The target was a copper binding protein, or possibly a single domain of one. The site in question was a mostly helical patch of its surface with an adjoining loop, and the binder was a nanobody.

Target sequence: MNNTHNLSQNIILKKSTICIVLCTFPDFESAQSSIKYLLKNKLAACITQLSGATSFYYWNNTLTKKKEVQILIKSNLMLKNHIFTAIKNLHPYDIPELIVLSTDSIEKNYKRWIKKNIAY

Starting nanobody: QVQLQESGGGLVQAGGSLRLTCALSERFSSYPFMGWFRQPPGKEREFVASLKYFKGKTHYTDSVKGRFTISRDNAENTLYLQMNSLKTEDTAVYYCAAALLVLTPSSSEYEYWGQGTQVTVSS

Co-folded model of the target and the binder:
């Protein structure tokens, strides 16, 4: 029996289809219509809004700092393009942050709850 | 849930001006797609103008471009339609409408509607 400690080649990683979409907004007010639309249309089961974020980046060769609001959109990979379309139309930025994180695993009761509360 | 109330309609001579007002019961950020529609006598309701709150973009039907201006007052939660150089074919009931998301200038995409205000343009 060979060494089971070779993790990268001999382990089949089973990833769920549940995802988290990261999106930032300039303030609390600007996020509300996106949150409302995504939940109303079951494009997300839950959205967590985090305050107190500061984004740092260069703009026209100047270090820019912006206070922003981060939302975590819990949904399914099958819905990501619907989520993108909605946010692109509702977001005040021309190029909003939209990053999809897949999940390796999710507790089964929470996964079941998410699936009950989204359109797929 | 949002309530819309139009006002400012009336009788005006051709070439004249009129300003329509739509009072919203909620903030524009909650229903960021706003529009004006009109229903001419014996015809279907048709698109006039729209405003996307967050991006500030406006769109107009061709027959009103250059004559009508849609605008808003955020402090008063009020949408306006300034109508200049009015023509008899502008005679209609004008409606204010709102939605969470609108992708096309179609009345079917708007969820909430006011009761309408009559505009009559005499020759």
């Amino acid at each position: 029996m060979n060494n089971t400690h070779n993790l990268s080649q001999n382990i089949i990683l089973k990833k769920s289809t549940i995802c988290i979409v990261l999106c930032t907004f300039p303030d609390f007010e600007s996020a509300q219509s996106s949150i409302k639309y995504l939940l109303k249309n079951k494009l997300a089961a839950c959205i967590t809004q985090l305050s107190g974020a500061t984004s740092f980046y260069y703009w026209n060769n100047t270090l820019t700092k912006k206070k922003e609001v981060q939302i975590l959109i819990k949904s399914n990979l099958m819905l990501k393009n619907h989520i993108f379309t909605a946010i692109k139309n509702l977001h005040p930025y021309d190029i909003p942050e939209l990053i999809v994180l897949s999940t390796d695993s999710i507790e089964k009761n929470y996964k079941r709850w998410i699936k009950k509360n989204i359109a797929y | 849930q949002v309530q819309l109330q139009e006002s400012g309609g009336g009788l005006v001579q051709a070439g004249g001006s009129l300003r329509l007002t739509c009072a919203l019961s909620e903030r524009f950020s909650s229903y960021p797609f706003m529009g004006w529609f009109r229903q001419p006598p014996g015809k279907e309701r048709e698109f006039v103008a729209s405003l996307k709150y967050f991006k500030g973009k406006t769109h107009y039907t061709d027959s009103v471009k250059g004559r009508f201006t849609i605008s808003r007052d955020n402090a008063e939660n009020t949408l306006y339609l300034q109508m200049n150089s009015l023509k008899t074919e502008d005679t209609a009931v004008y409606y204010c409408a709102a939605a969470l998301l609108v992708l096309t200038p179609s009345s079917s995409e708007y969820e909430y509607w006011g009761q309408g205000t009559q505009v009559t343009v005499s020759s």

Residues are numbered sequentially along each chain, not by an antibody scheme. The target's site comprised helical residues from Glu29 to Lys40 and from Thr85 to Leu90, plus the loop from His91 to Asp94. All structures and binding effects here were computed, and none was measured. Each candidate was made from the working design, the best so far, and compared with it.

The first candidate, L103W in the binder's CDR3, was predicted to be a poorer binder than the starting design. Tryptophan offers a much broader surface than leucine, but neither version could be placed reliably on the target, so no contact explained the result.

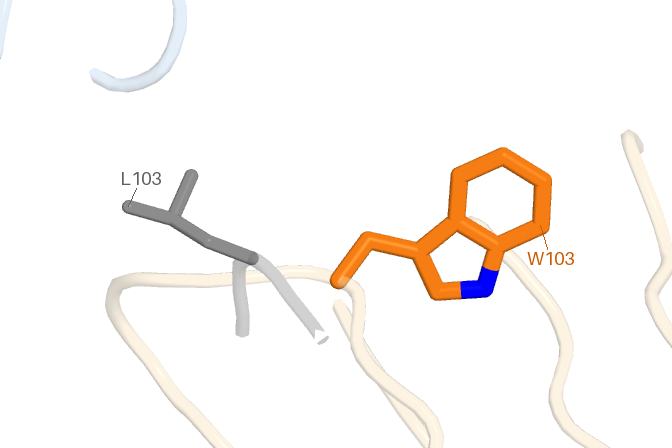
L103W with the old binder laid onto the new pose, the old side chain in gray and the new in orange; target residues, blue in close-ups, are too distant to be drawn. The close-ups each come from a single predicted structure, whose polar contacts are dashed; the description keeps to bonds found in a majority of the models.

Predicted binding also moved downward after L103N. This substitution put a small polar amide at the same position, and the binding orientation remained uncertain. Leu103 stayed.

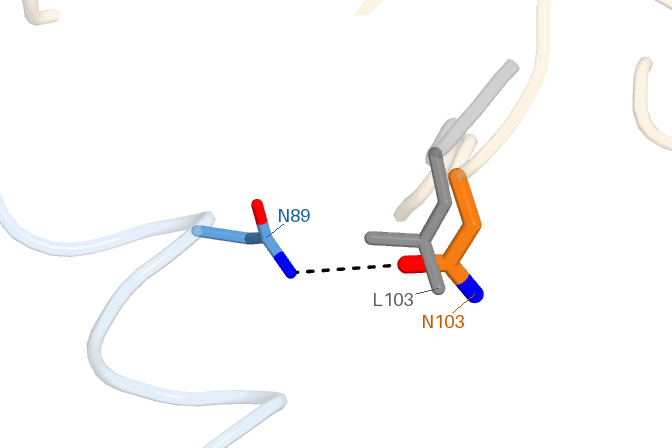
L103N beside the target's Asn89.

With P32A in CDR1, the nanobody was expected to hold the target more loosely. Proline restricts the backbone, so alanine may have made the loop more flexible, although there was no dependable complex in which to check that idea.

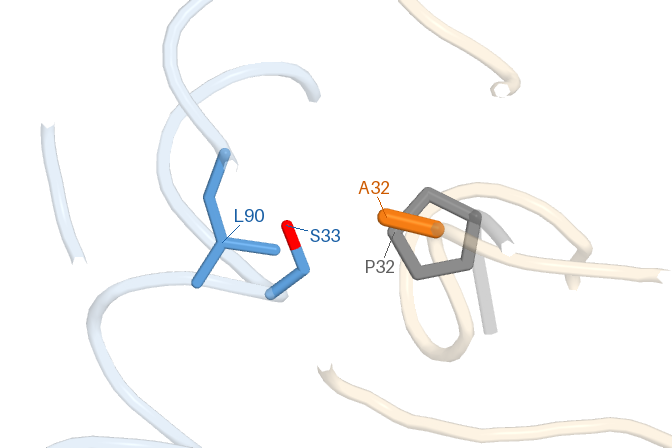
P32A with the target's Ser33 and Leu90.

Y31L in CDR1, together with S107E in CDR3, gave a poorer predicted binder. The candidate gave up an aromatic ring and its hydroxyl in one loop and added a negative charge in the other. Its placement was again unresolved, and neither substitution could be blamed individually.

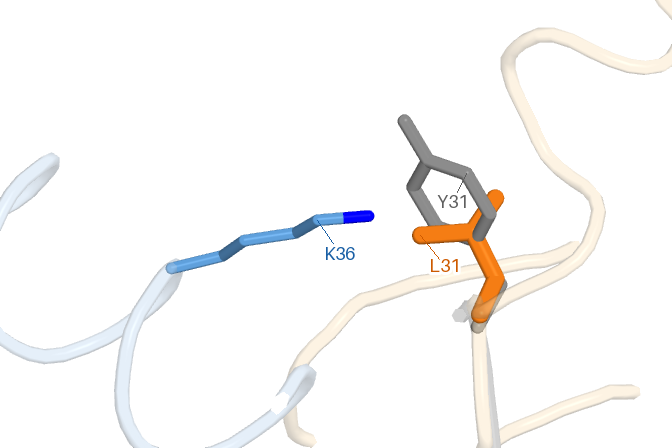
Y31L near the target's Lys36.

Modelled binding fell after F54Y in CDR2. Tyrosine adds only a hydroxyl to the phenylalanine ring, but without a settled orientation the surroundings of that group were unknown. The starting sequence remained the working design.

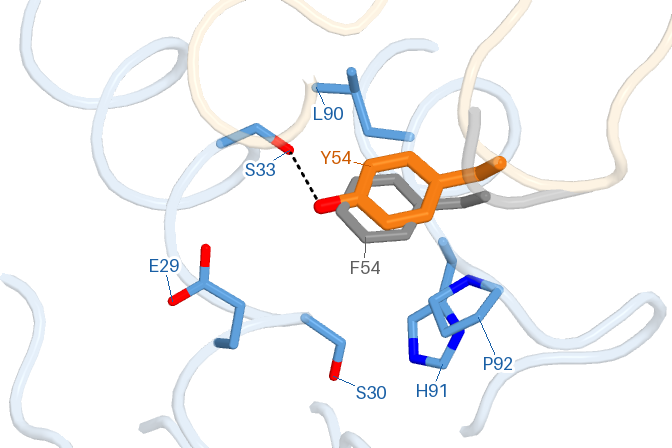
F54Y among the target's Glu29, Ser30, Ser33, Leu90, His91 and Pro92.

With L101M and L103W together in CDR3, the candidate was predicted to bind more tightly. A defined interface now emerged. The binder's Met101 lay against the target's Tyr37, Ala86, Asn89 and Leu90, while its Trp103 rested on the target's Thr85 and Asn89. Methionine is unbranched and flexible, which plausibly let it fit a largely nonpolar patch spanning both helical stretches, and tryptophan's flat ring could cover the neighboring surface.

Because L103W alone had been unfavorable, any benefit from the tryptophan appeared to depend on the methionine. L101M was not tried alone, so the gain belonged to the pair. Both substitutions entered the working design.

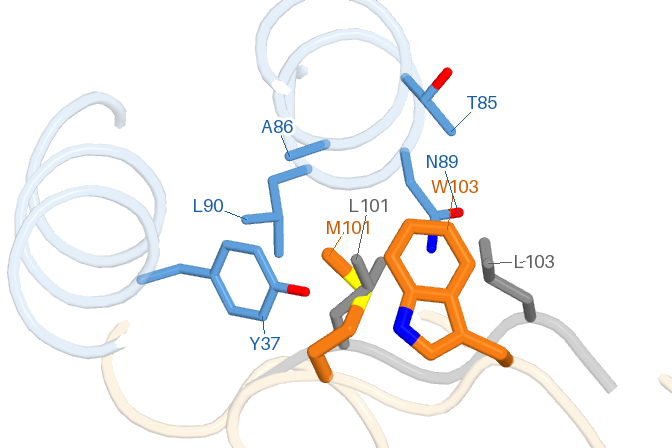
L101M and L103W with the target's Tyr37, Thr85, Ala86, Asn89 and Leu90.

P32T in CDR1 plus L100F in CDR3 made a far poorer predicted binder than this new working design. Beforehand, the binder's Pro32 had touched the target's Ser33, and its Leu100 had nestled against Ser33, Lys36 and Tyr37. Afterward, the nanobody no longer had a reliable placement. Threonine may have relaxed CDR1, or the rigid phenyl ring may have crowded the helix, but the candidate could not distinguish these possibilities. Neither substitution was kept.

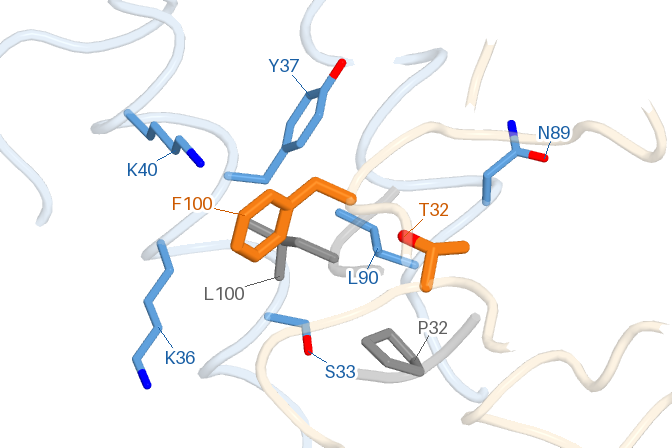
P32T and L100F with the target's Ser33, Lys36, Tyr37, Lys40, Asn89 and Leu90.

Computed binding declined when F54Y was tried in the current background. The binder's Phe54 had sat against the target's Ser30, Leu90, His91 and Pro92, whereas the tyrosine version had no well-defined orientation. A hydroxyl needs room and, if buried, a hydrogen-bond partner. A lack of either would fit the decline in both backgrounds, so phenylalanine remained the more plausible match and was retained.

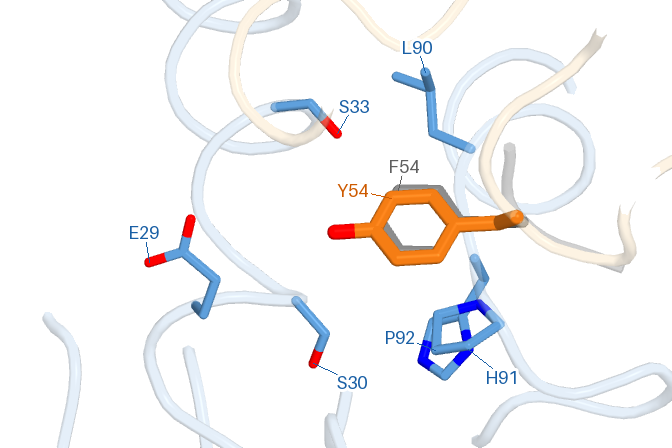
F54Y with the target's Glu29, Ser30, Ser33 and Leu90 to Pro92.

As for M34L in CDR1, the candidate was predicted to grip the target more tightly. Neither methionine nor leucine made lasting contact from this position, and the differences appeared elsewhere. The binder's Ser29 came to rest against the target's Glu29, its Lys55 gained a hydrogen bond to the backbone of the target's His91, and its Val102 backbone gained one to the target's Asn89. Meanwhile, the binder's Phe54 lost touch with the target's Leu90.

The branched, less flexible leucine may have altered packing within the nanobody and so adjusted how its loops met the site. A residue can matter without touching the target, and M34L was carried forward.

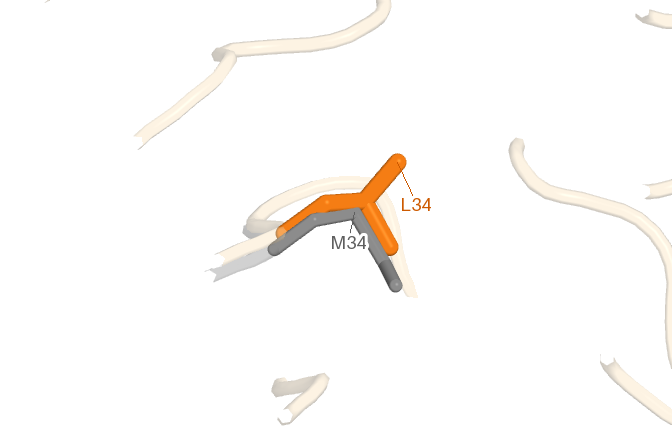
M34L, with no target residue near enough to be drawn.

The reversion W103L produced a far poorer predicted binder. Where tryptophan had covered the target's Thr85 and Asn89, leucine only grazed Asn89. The hydrogen bonds to Asn89 from the binder's Lys52 and Val102 backbone also disappeared, although its Lys55 gained contact with the target's His91.

This candidate isolated the contribution of Trp103. In a background containing Met101 and Leu34, the large ring seemed both to supply contact surface and to steady the nearby polar interactions. The working design kept it.

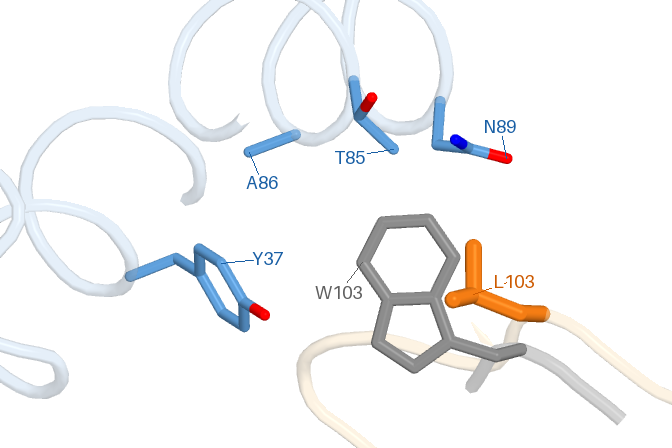
W103L with the target's Tyr37, Thr85, Ala86 and Asn89.

Predicted binding dropped steeply after S29R in CDR1 and M101N in CDR3. The binder's Ser29 had touched and hydrogen-bonded to the target's Glu29, and its Met101 had occupied the patch formed by Tyr37, Ala86, Asn89 and Leu90. With both replaced, the arrangement of the complex became uncertain. A short polar asparagine would be an unlikely fit for that patch, and arginine might have been too bulky despite a charge complementary to Glu29. Either could have been responsible, and both were discarded.

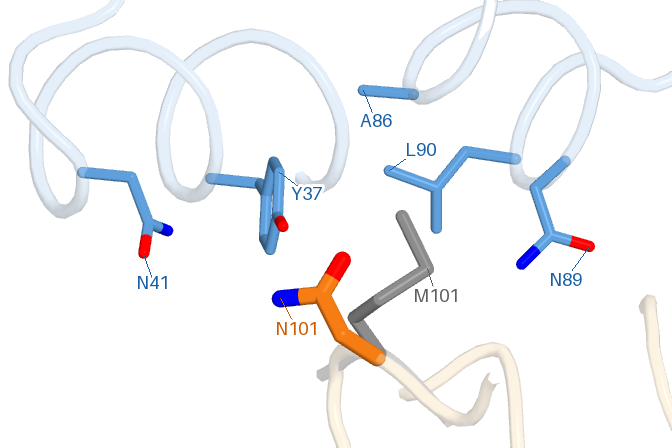
M101N, with the variant laid onto the earlier design's pose, beside the target's Tyr37, Asn41, Ala86, Asn89 and Leu90.

With P105F in CDR3, the nanobody was expected to bind more tightly. Neither residue touched the target consistently, so the contacts did not explain the gain. Releasing proline's backbone constraint or adding an aromatic ring might have favored a useful loop shape, but that was conjecture. Phe105 joined the working design.

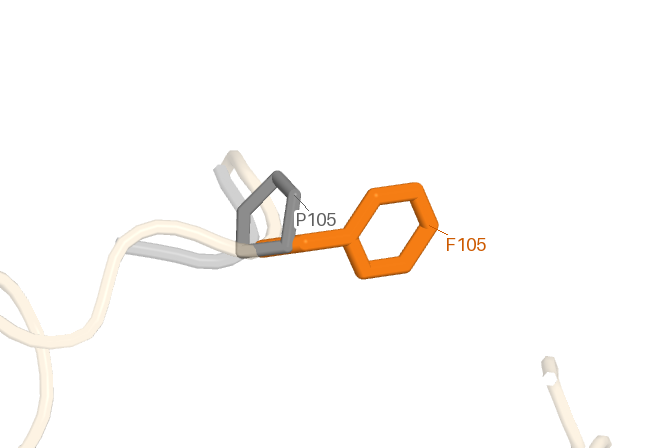
P105F, with no target residue within drawing distance.

S29N in CDR1 yielded a poorer predicted binder. Both serine and asparagine lay against the target's Glu29, but serine's hydrogen bond to that residue gave way to one directed at its backbone. The compact hydroxyl may have suited the spacing better than the longer amide, so Ser29 stayed.

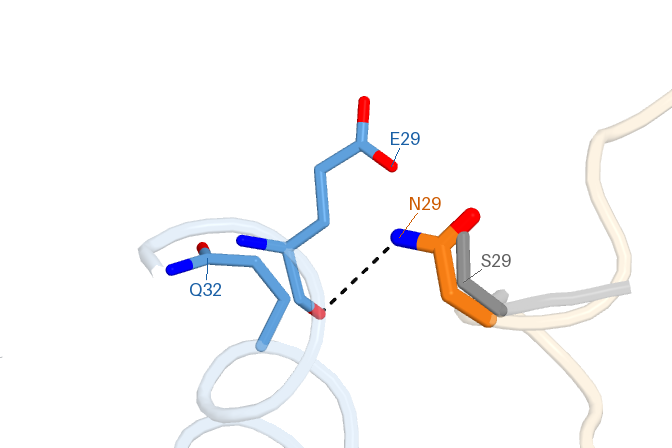
S29N with the target's Glu29 and Gln32.

Modelled binding moved sharply downward after F33Y in CDR1. Phenylalanine had leaned on the target's Asn89 and Leu90. Tyrosine kept the Leu90 contact and formed a hydrogen bond to the backbone of Asn89. However, the binder's Lys52 and Val102 lost their hydrogen bonds to Asn89, and its Lys55 lost the bond to the target's His91 backbone. Accommodating the hydroxyl probably displaced the neighboring loops, making the new bond a costly trade. Phe33 was retained.

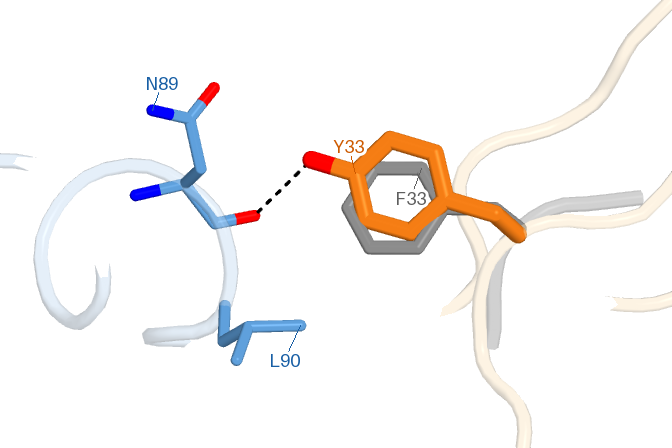
F33Y with the target's Asn89 and Leu90.

As for F54L in CDR2, the candidate was predicted to bind about as well as the working design. Leucine met the target's Ser30 and Pro92 just as phenylalanine had, suggesting that a nonpolar side chain sufficed without an aromatic ring. The binder's Lys55 gained contact with the target's Asn89, and its Lys57 formed a salt bridge with the target's Asp94, yet these brought no clear net benefit. The working design was unchanged.

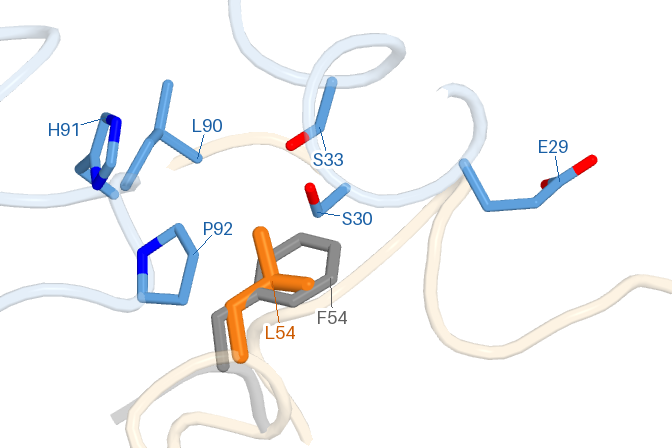
F54L among the target's Glu29, Ser30, Ser33, Leu90, His91 and Pro92.

The best design overall carried M34L, L101M, L103W and P105F. It was predicted to bind far better than the starting nanobody, with moderate confidence in its modelled interface.

Final nanobody: QVQLQESGGGLVQAGGSLRLTCALSERFSSYPFLGWFRQPPGKEREFVASLKYFKGKTHYTDSVKGRFTISRDNAENTLYLQMNSLKTEDTAVYYCAAALMVWTFSSSEYEYWGQGTQVTVSS

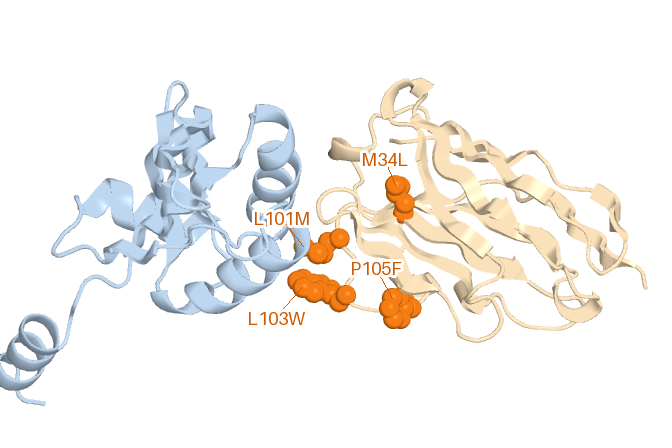
The whole final complex, with the target in pale blue, the binder in pale orange and the side chains that differ from the start as orange spheres.

Against this target, the predictions favored a hydrophobic CDR3 spread over the helices: Leu100 against the target's Ser33, Lys36 and Tyr37, a flexible Met101 against Tyr37, Ala86, Asn89 and Leu90, and a broad Trp103 over Thr85, Ala86 and Asn89. The target's Asn89 was a hub, also touching the binder's Phe33 and hydrogen-bonding with its Lys52 and Val102 backbone. A small hydroxyl suited binder position 29, proline suited 32, and either phenylalanine or leucine suited 54. Leu34 and Phe105 appeared to help indirectly.

Polar contacts completed the modelled interface, although their individual importance was not isolated. The binder's Arg27 and Glu111 formed salt bridges with the target's Glu29 and Lys40, respectively, its Tyr31 hydrogen-bonded to Lys36, and its Lys55 reached the target backbone at Lys88, His91 and Tyr93.

The predictions argued against tyrosine at binder positions 33 or 54, asparagine at 29, and a return to leucine at 103 once Met101 was present. They also disfavored the pairs P32T with L100F and S29R with M101N. Above all, they favored close nonpolar packing that left the hydrogen bonds around the target's Asn89 intact.